# Interface changes in a nanobody against YbeD

The target was YbeD, a proposed lipoate regulatory protein from Sandaracinus amylolyticus.

Target sequence: MIRAGARYDHLMSNARPTLTYPLEWEYRVIGADEADLRSAIVTVMGSRAHSVAEPRRSREGRWISLHVVLIVHTEQERDDLHRELVAHPAVRLVM

Starting nanobody, numbered sequentially along the chain: QVQLQESGGGLVQPGGSLRLSCAASGTTFPIPFFGWYRQAPGKERELVASIDLNGNTTYAESVEGRFTISRDNVKNTLYLQMNSLKPEDTAMYYCRDFTSKSWGQGTQVTVSS

A model of the two together, with the target as the first chain:
């Protein structure tokens, strides 16, 4: 298994630590239909504690963005949830 | 604007119990998702527990089995029942609304013999 290369450090910079879990995480989930997006979020989140903020619409009204807030316990959980959201047919983009 | 006010902190001996409260105001809706952080001197704030509107919870490993988070949607109030307290639980405890990103002012918990 090949590890990533060494981190670059500047003499005067504070090296940013890796993220410490658990932590608050937010996904911006974007798609065309609010009800379908909410259904996708419910499906992916399961019994995980979360909330969905009020939707925001694109300037032309074509796209809807839902902000999903949760606590993720590991990097793998964060990345798995991202992958599941991206894969859902109702979801155009996850940021 | 959501405002959060904690109460219930104090001095307690190891093995004792405390119940923290966080009253939310400035909104007509139950808070969708909030919880507790704590910060010991010289340390970063760390998540202790969270609860959403449906009652789903999370806990830090260090408190699981000893702490219980709960909520009263009528009073729009968050609770933290802390049992089997240890000196390591000594910290300022903060209420956090994860959706509005609001913080309370904190309530001190000190566990000392």
């Amino acid at each position: 298994m090949i590890r990533a290369g060494a981190r670059y450090d500047h003499l005067m910079s504070n090296a940013r630590p890796t993220l410490t879990y658990p932590l608050e995480w937010e996904y911006r989930v974007i798609g065309a239909d609010e009800a379908d997006l909410r259904s996708a979020i419910v499906t992916v989140m399961g019994s995980r504690a979360h909330s969905v903020a009020e939707p925001r619409r694109s300037r032309e009204g074509r796209w809807i963005s839902l902000h999903v807030v949760l606590i993720v316990h590991t990097e793998q959980e964060r990345d798995d949830l991202h992958r599941e959201l991206v894969a859902h047919p109702a979801v155009r983009l996850v940021m | 604007q959501v405002q959060l006010q904690e109460s219930g902190g104090g001095l307690v001996q190891p093995g004792g119990s405390l119940r923290l409260s966080c009253a939310a105001s400035g909104t007509t809706f139950p808070i969708p998702f909030f919880g507790w952080y704590r910060q010991a001197p010289g340390k970063e704030r760390e998540l202790v527990a969270s609860i959403d509107l449906n009652g789903n919870t999370t806990y830090a490993e260090s408190v699981e089995g000893r702490f219980t988070i709960s909520r009263d949607n009528v009073k729009n109030t968050l609770y933290l029942q802390m049992n089997s307290l240890k000196p390591e639980d000594t910290a300022m405890y903060y209420c956090r609304d994860f959706t509005s990103k609001s913080w309370g002012q904190g309530t001190q918990v000190t566990v000392s013999s």

None of these binders was made or assayed, so all structures and binding effects are computed predictions.

## The CDR2 contacts

The first mutant, D52->L, was predicted to be a large regression from the starting design. Binder D52 had rested against target A49 and hydrogen-bonded to the backbone of target H50. Leucine cannot make that bond, which may have mattered, but the mutant gave no reliable pose to inspect. The starting design remained the running best.

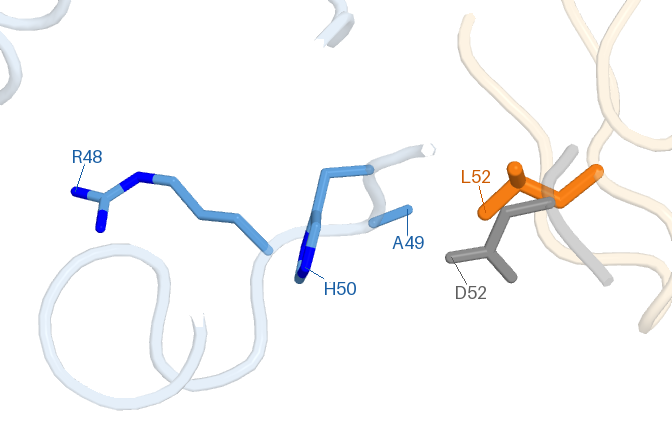
D52->L near target R48, A49 and H50, with the old side chain gray, the new one orange and target residues blue. Each close-up shows one of several predicted models, with close polar atoms joined by dashes; the text counts only contacts that most of the models share.

Once T58->D was made, the modeled interaction with the target was strengthened. Threonine had simply leaned on target H73, whereas aspartate kept that contact and added a hydrogen bond. A carboxylate is a good acceptor for a histidine NH, which probably explained the gain. D58 was carried forward.

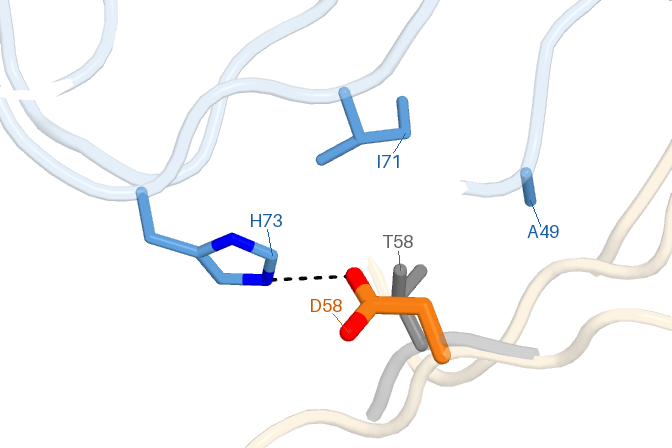
T58->D with target A49, I71 and H73.

## CDR3 and CDR1

Modeling suggested that, upon T99->V, the binder gained affinity. Threonine had hydrogen-bonded to target S51, which the similarly sized valine only grazed. An interfacial hydroxyl must give up bonds to water, and this one may not have repaid that cost. V99 joined the running best.

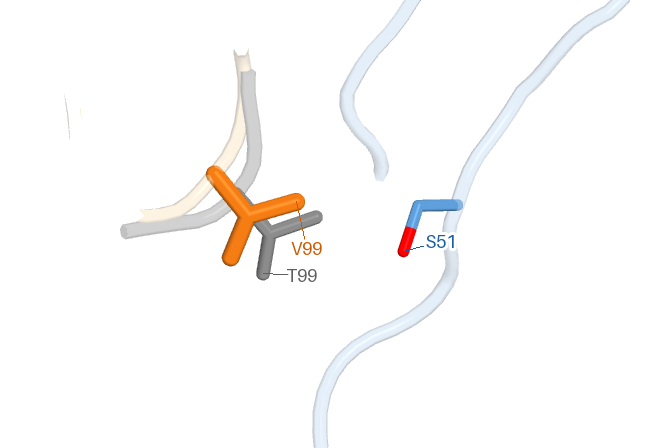
T99->V beside target S51.

As far as predicted binding went, F29->E was about neutral. Neither side chain at this CDR1 position made lasting contact with the target, consistent with so different a residue having so little effect. F29 was kept.

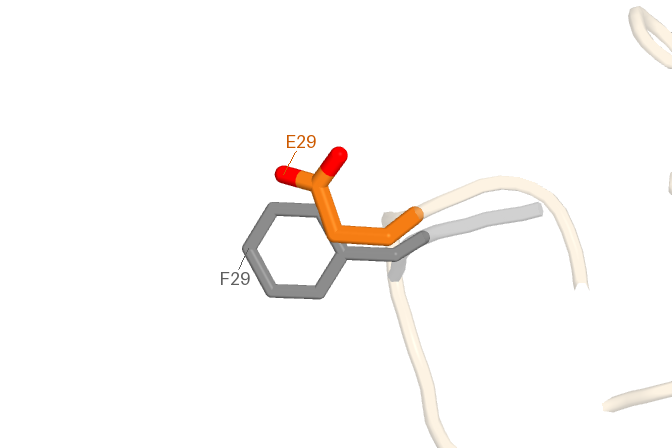
F29->E, with no target residue close enough to be drawn.

With F33->W/F98->D, the binder was predicted to rank far below the running best. Binder F33 had lain across target A49, H50, S51, V69, L70 and I71, while binder F98 had met target E24 and I71. The mutant could not be placed with confidence and was dropped. Crowding by tryptophan and repulsion between aspartate and target E24 were both plausible, but their effects could not be separated.

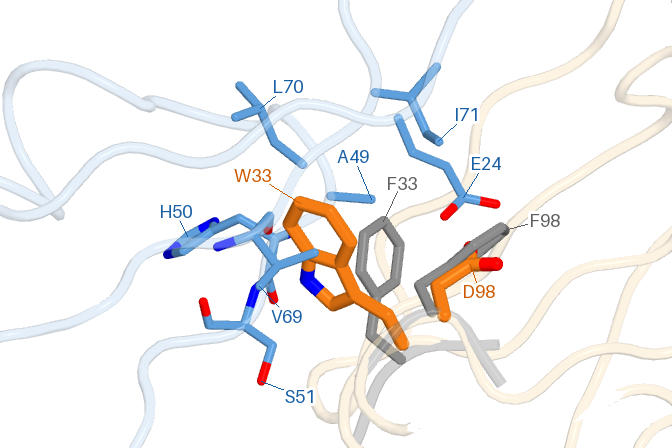
F33->W/F98->D laid onto the earlier design's pose, with target residues including E24, H50, V69 and I71.

## Polar contacts at target E24, H50 and S51

For R96->W/V99->S, computed binding showed a large decrease. Tryptophan replaced the arginine's salt bridge to target E24 with a hydrogen bond, and serine restored a hydrogen bond to target S51. Elsewhere, binder F98 gained contact with target V69, but binder F33 lost target I71 and framework Y37 lost its bond to target E24. The missing charge pair was a likely contributor, although this mutant did not isolate it. Neither change was kept.

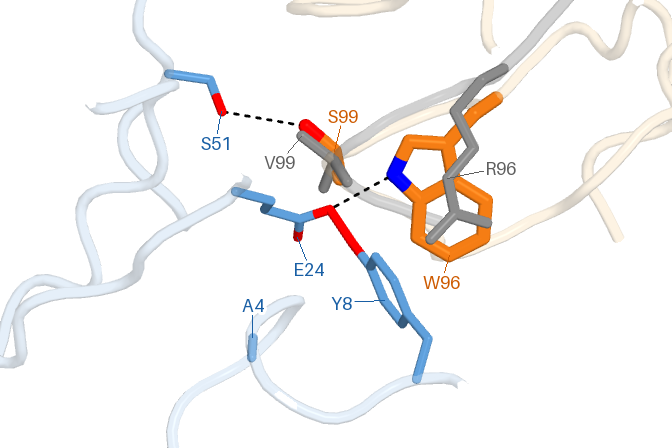
R96->W/V99->S with target A4, Y8, E24 and S51.

R96->K was predicted to be a large step back from the running best. Lysine still formed the salt bridge and also lay against target E24, so the contacts did not explain the loss. Arginine's flat guanidinium group may have offered a bonding geometry that a single amine could not match. R96 stayed.

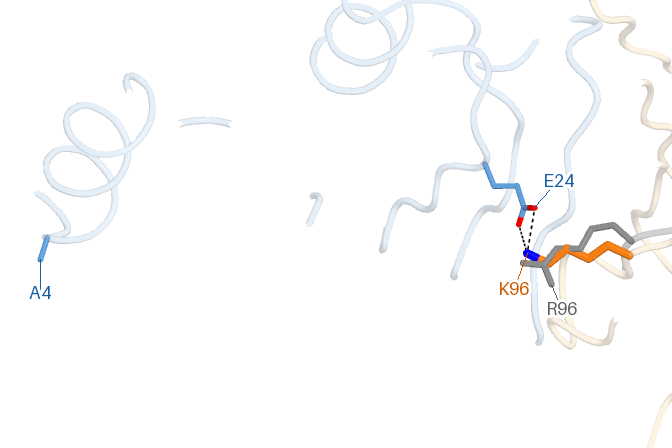
R96->K with target A4 and E24.

Once D52->N was made, the predicted interaction was weakened. Asparagine preserved both the contact with target A49 and the bond to the backbone of target H50, although binder F33 lost touch with target I71. The charged aspartate may have been the better backbone partner or held the loop in a better position, and it was retained.

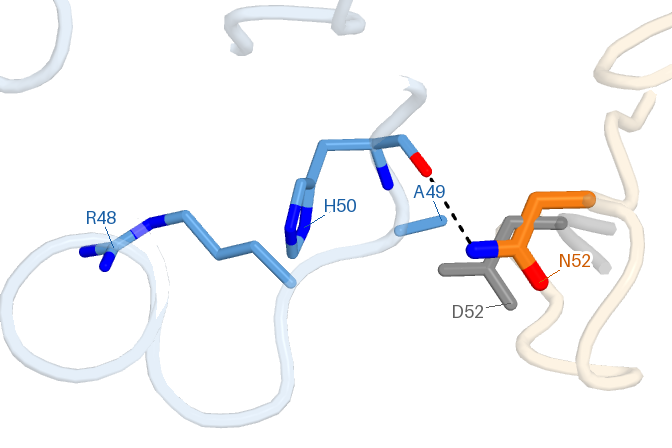
D52->N beside target R48, A49 and H50.

Modeling suggested that V99->H cost the binder affinity. Where valine had only brushed target S51, histidine hydrogen-bonded to it and reached target V52 and A53. As with threonine, partly burying a polar group may have cost more than its contacts returned. Valine remained in place.

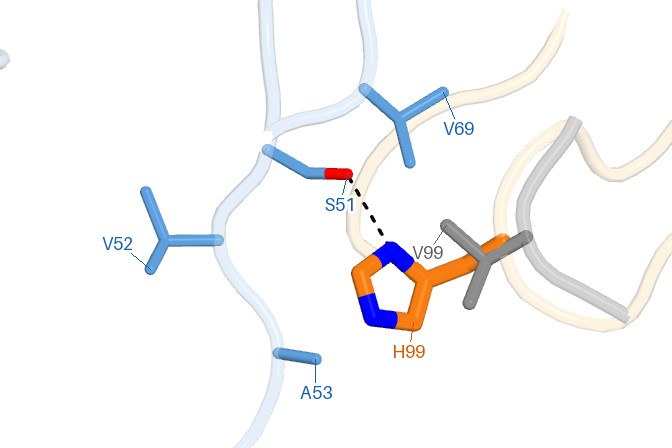
V99->H with target S51, V52, A53 and V69.

## The central patch and its flanks

For predicted binding, F33->L/D52->N was highly detrimental. No dependable pose emerged to show what became of the broad F33 contact or the D52 backbone bond. Because D52->N alone had been less damaging, losing the aromatic ring probably added to the harm. The mutant was discarded.

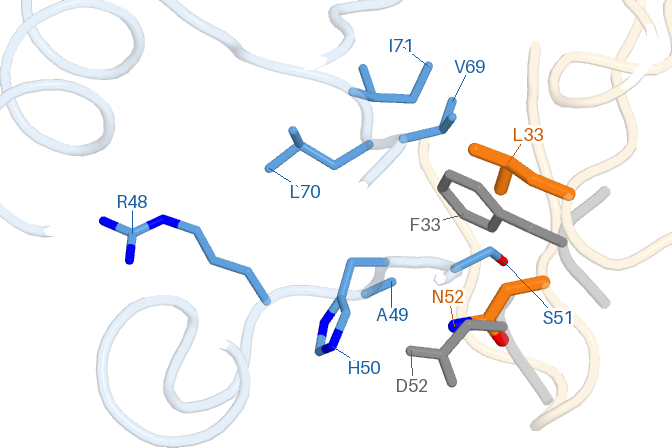
F33->L/D52->N with target R48 to S51 and V69 to I71.

With D58->L/V99->W, the binder was expected to fall far below the running best. Its position on the target was uncertain. Leucine could not have kept the aspartate's hydrogen bond to target H73, and tryptophan may have been too bulky where valine had skimmed target S51. Either could have been responsible, and neither was adopted.

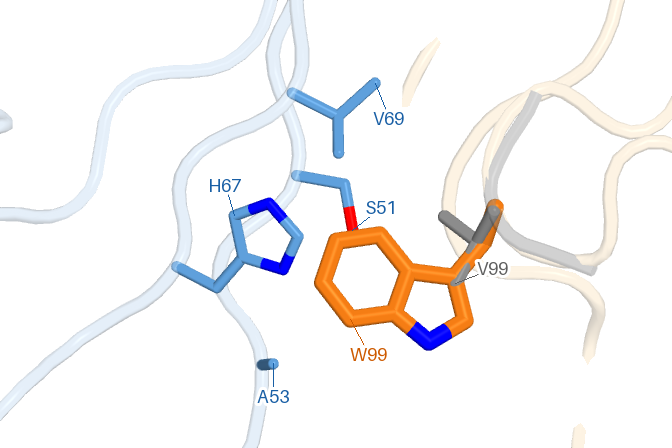
The V99->W change with target S51, A53, H67 and V69.

P32->Q registered a large decrease in computed binding. Both residues made only glancing contact with target S51, leaving the result unexplained by contacts. Proline restricts the backbone and may have helped CDR1 present the neighboring F33. P32 was retained.

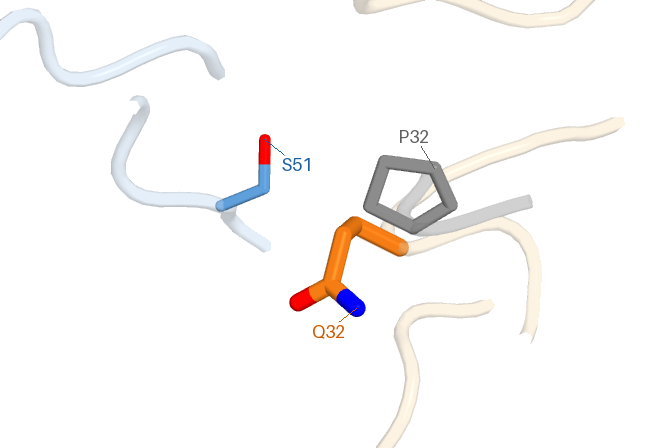
P32->Q beside target S51.

## The target's G46–S51 loop and E24 strand

N56->K/F98->I was a predicted improvement on the running best. In that design, binder N56 had touched only target A49. The longer lysine extended along target S47, R48 and A49 and hydrogen-bonded to the backbone of target G46. Isoleucine kept the phenylalanine's contact with target E24 but lost target I71, as did binder F33. Lysine's reach toward a backbone carbonyl offered a plausible explanation, but neither change was examined alone. Both were carried forward.

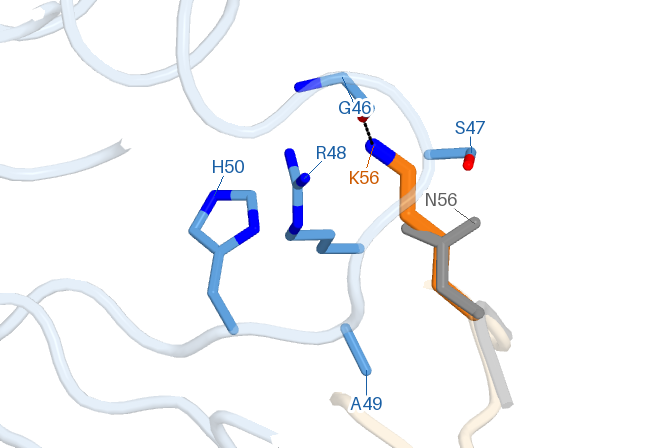
The N56->K change with target G46, S47, R48, A49 and H50.

Once R96->L was made, the modeled interaction was severely undermined. Arginine had both pressed against target E24 and paired with its charge, whereas the shorter, neutral leucine scarcely reached it. Together with the lysine result, this suggested that the site needed arginine's shape as well as its charge. The change was rejected.

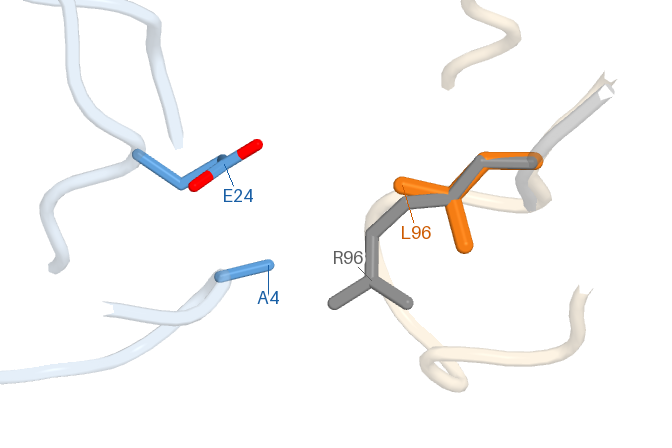
R96->L with target A4 and E24.

Modeling indicated that the binder gained affinity upon S50->A. This CDR2 serine had lightly touched target A49 and I71, and alanine grazed only I71. No new contact accounted for the gain, though removing a hydroxyl beside nonpolar side chains may have eased burial. A50 entered the running best.

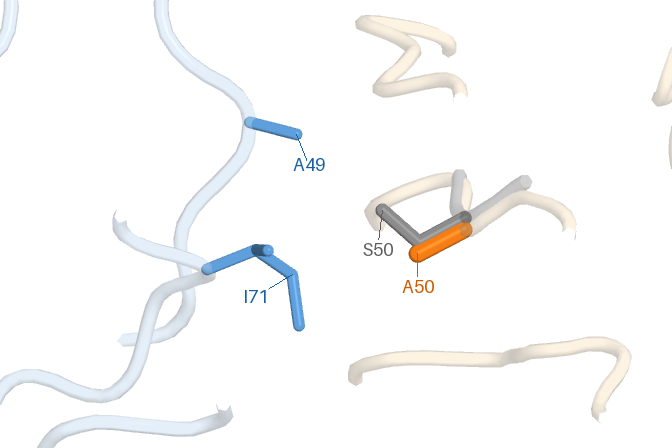
S50->A with target A49 and I71.

In terms of predicted binding, I98->P was strongly detrimental. Proline kept the contact with target E24 and added target V69, while binder F33 regained target I71 and binder D52 settled against target H50. However, binder K56 lost target R48, and binder R96 lost its close packing with target E24. Proline's rigid ring may have distorted CDR3, and I98 was kept.

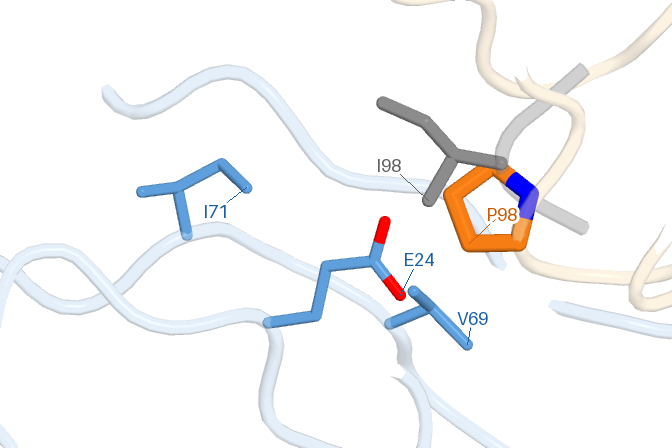
I98->P with target E24, V69 and I71.

## The interface as a whole

The best design overall carried S50->A/N56->K/T58->D/F98->I/T99->V. It was predicted to bind far better than the starting nanobody, with a confidently modeled interface.

Final sequence: QVQLQESGGGLVQPGGSLRLSCAASGTTFPIPFFGWYRQAPGKERELVAAIDLNGKTDYAESVEGRFTISRDNVKNTLYLQMNSLKPEDTAMYYCRDIVSKSWGQGTQVTVSS

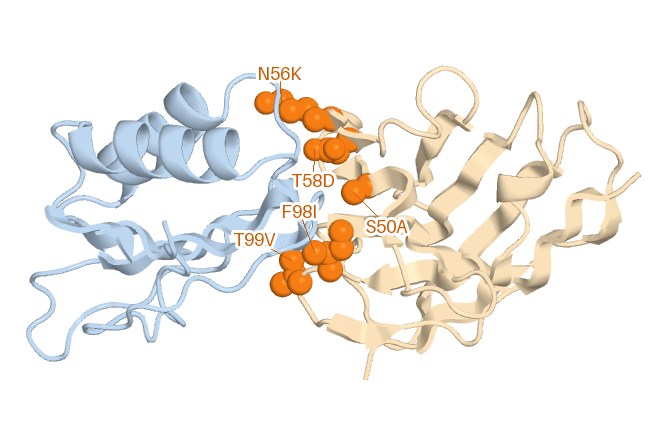
The final complex, with the target pale blue, the binder pale orange and side chains that differ from the start as orange spheres.

The predictions favored a binder with F33 spread across the target's A49–S51 loop segment and V69–L70 strand segment, and with R96 and framework Y37 engaging target E24. Framework L47, never varied, covered target P22 and I71. In CDR2, they favored aspartate at 52 for the backbone of target H50 and at 58 for target H73. K56, lying along the target loop, and I98, beside target E24, were favored as a pair. At the lightly contacting binder positions 50 and 99, small nonpolar side chains fared best.

The predictions argued against replacing binder R96, even with lysine, neutralizing D52, removing proline at 32 or introducing it at 98. Replacing F33 also fared badly, though only double mutants probed it. Extra contacts were no guarantee of better predicted binding, and at binder position 99 valine was preferred to residues that hydrogen-bonded to target S51.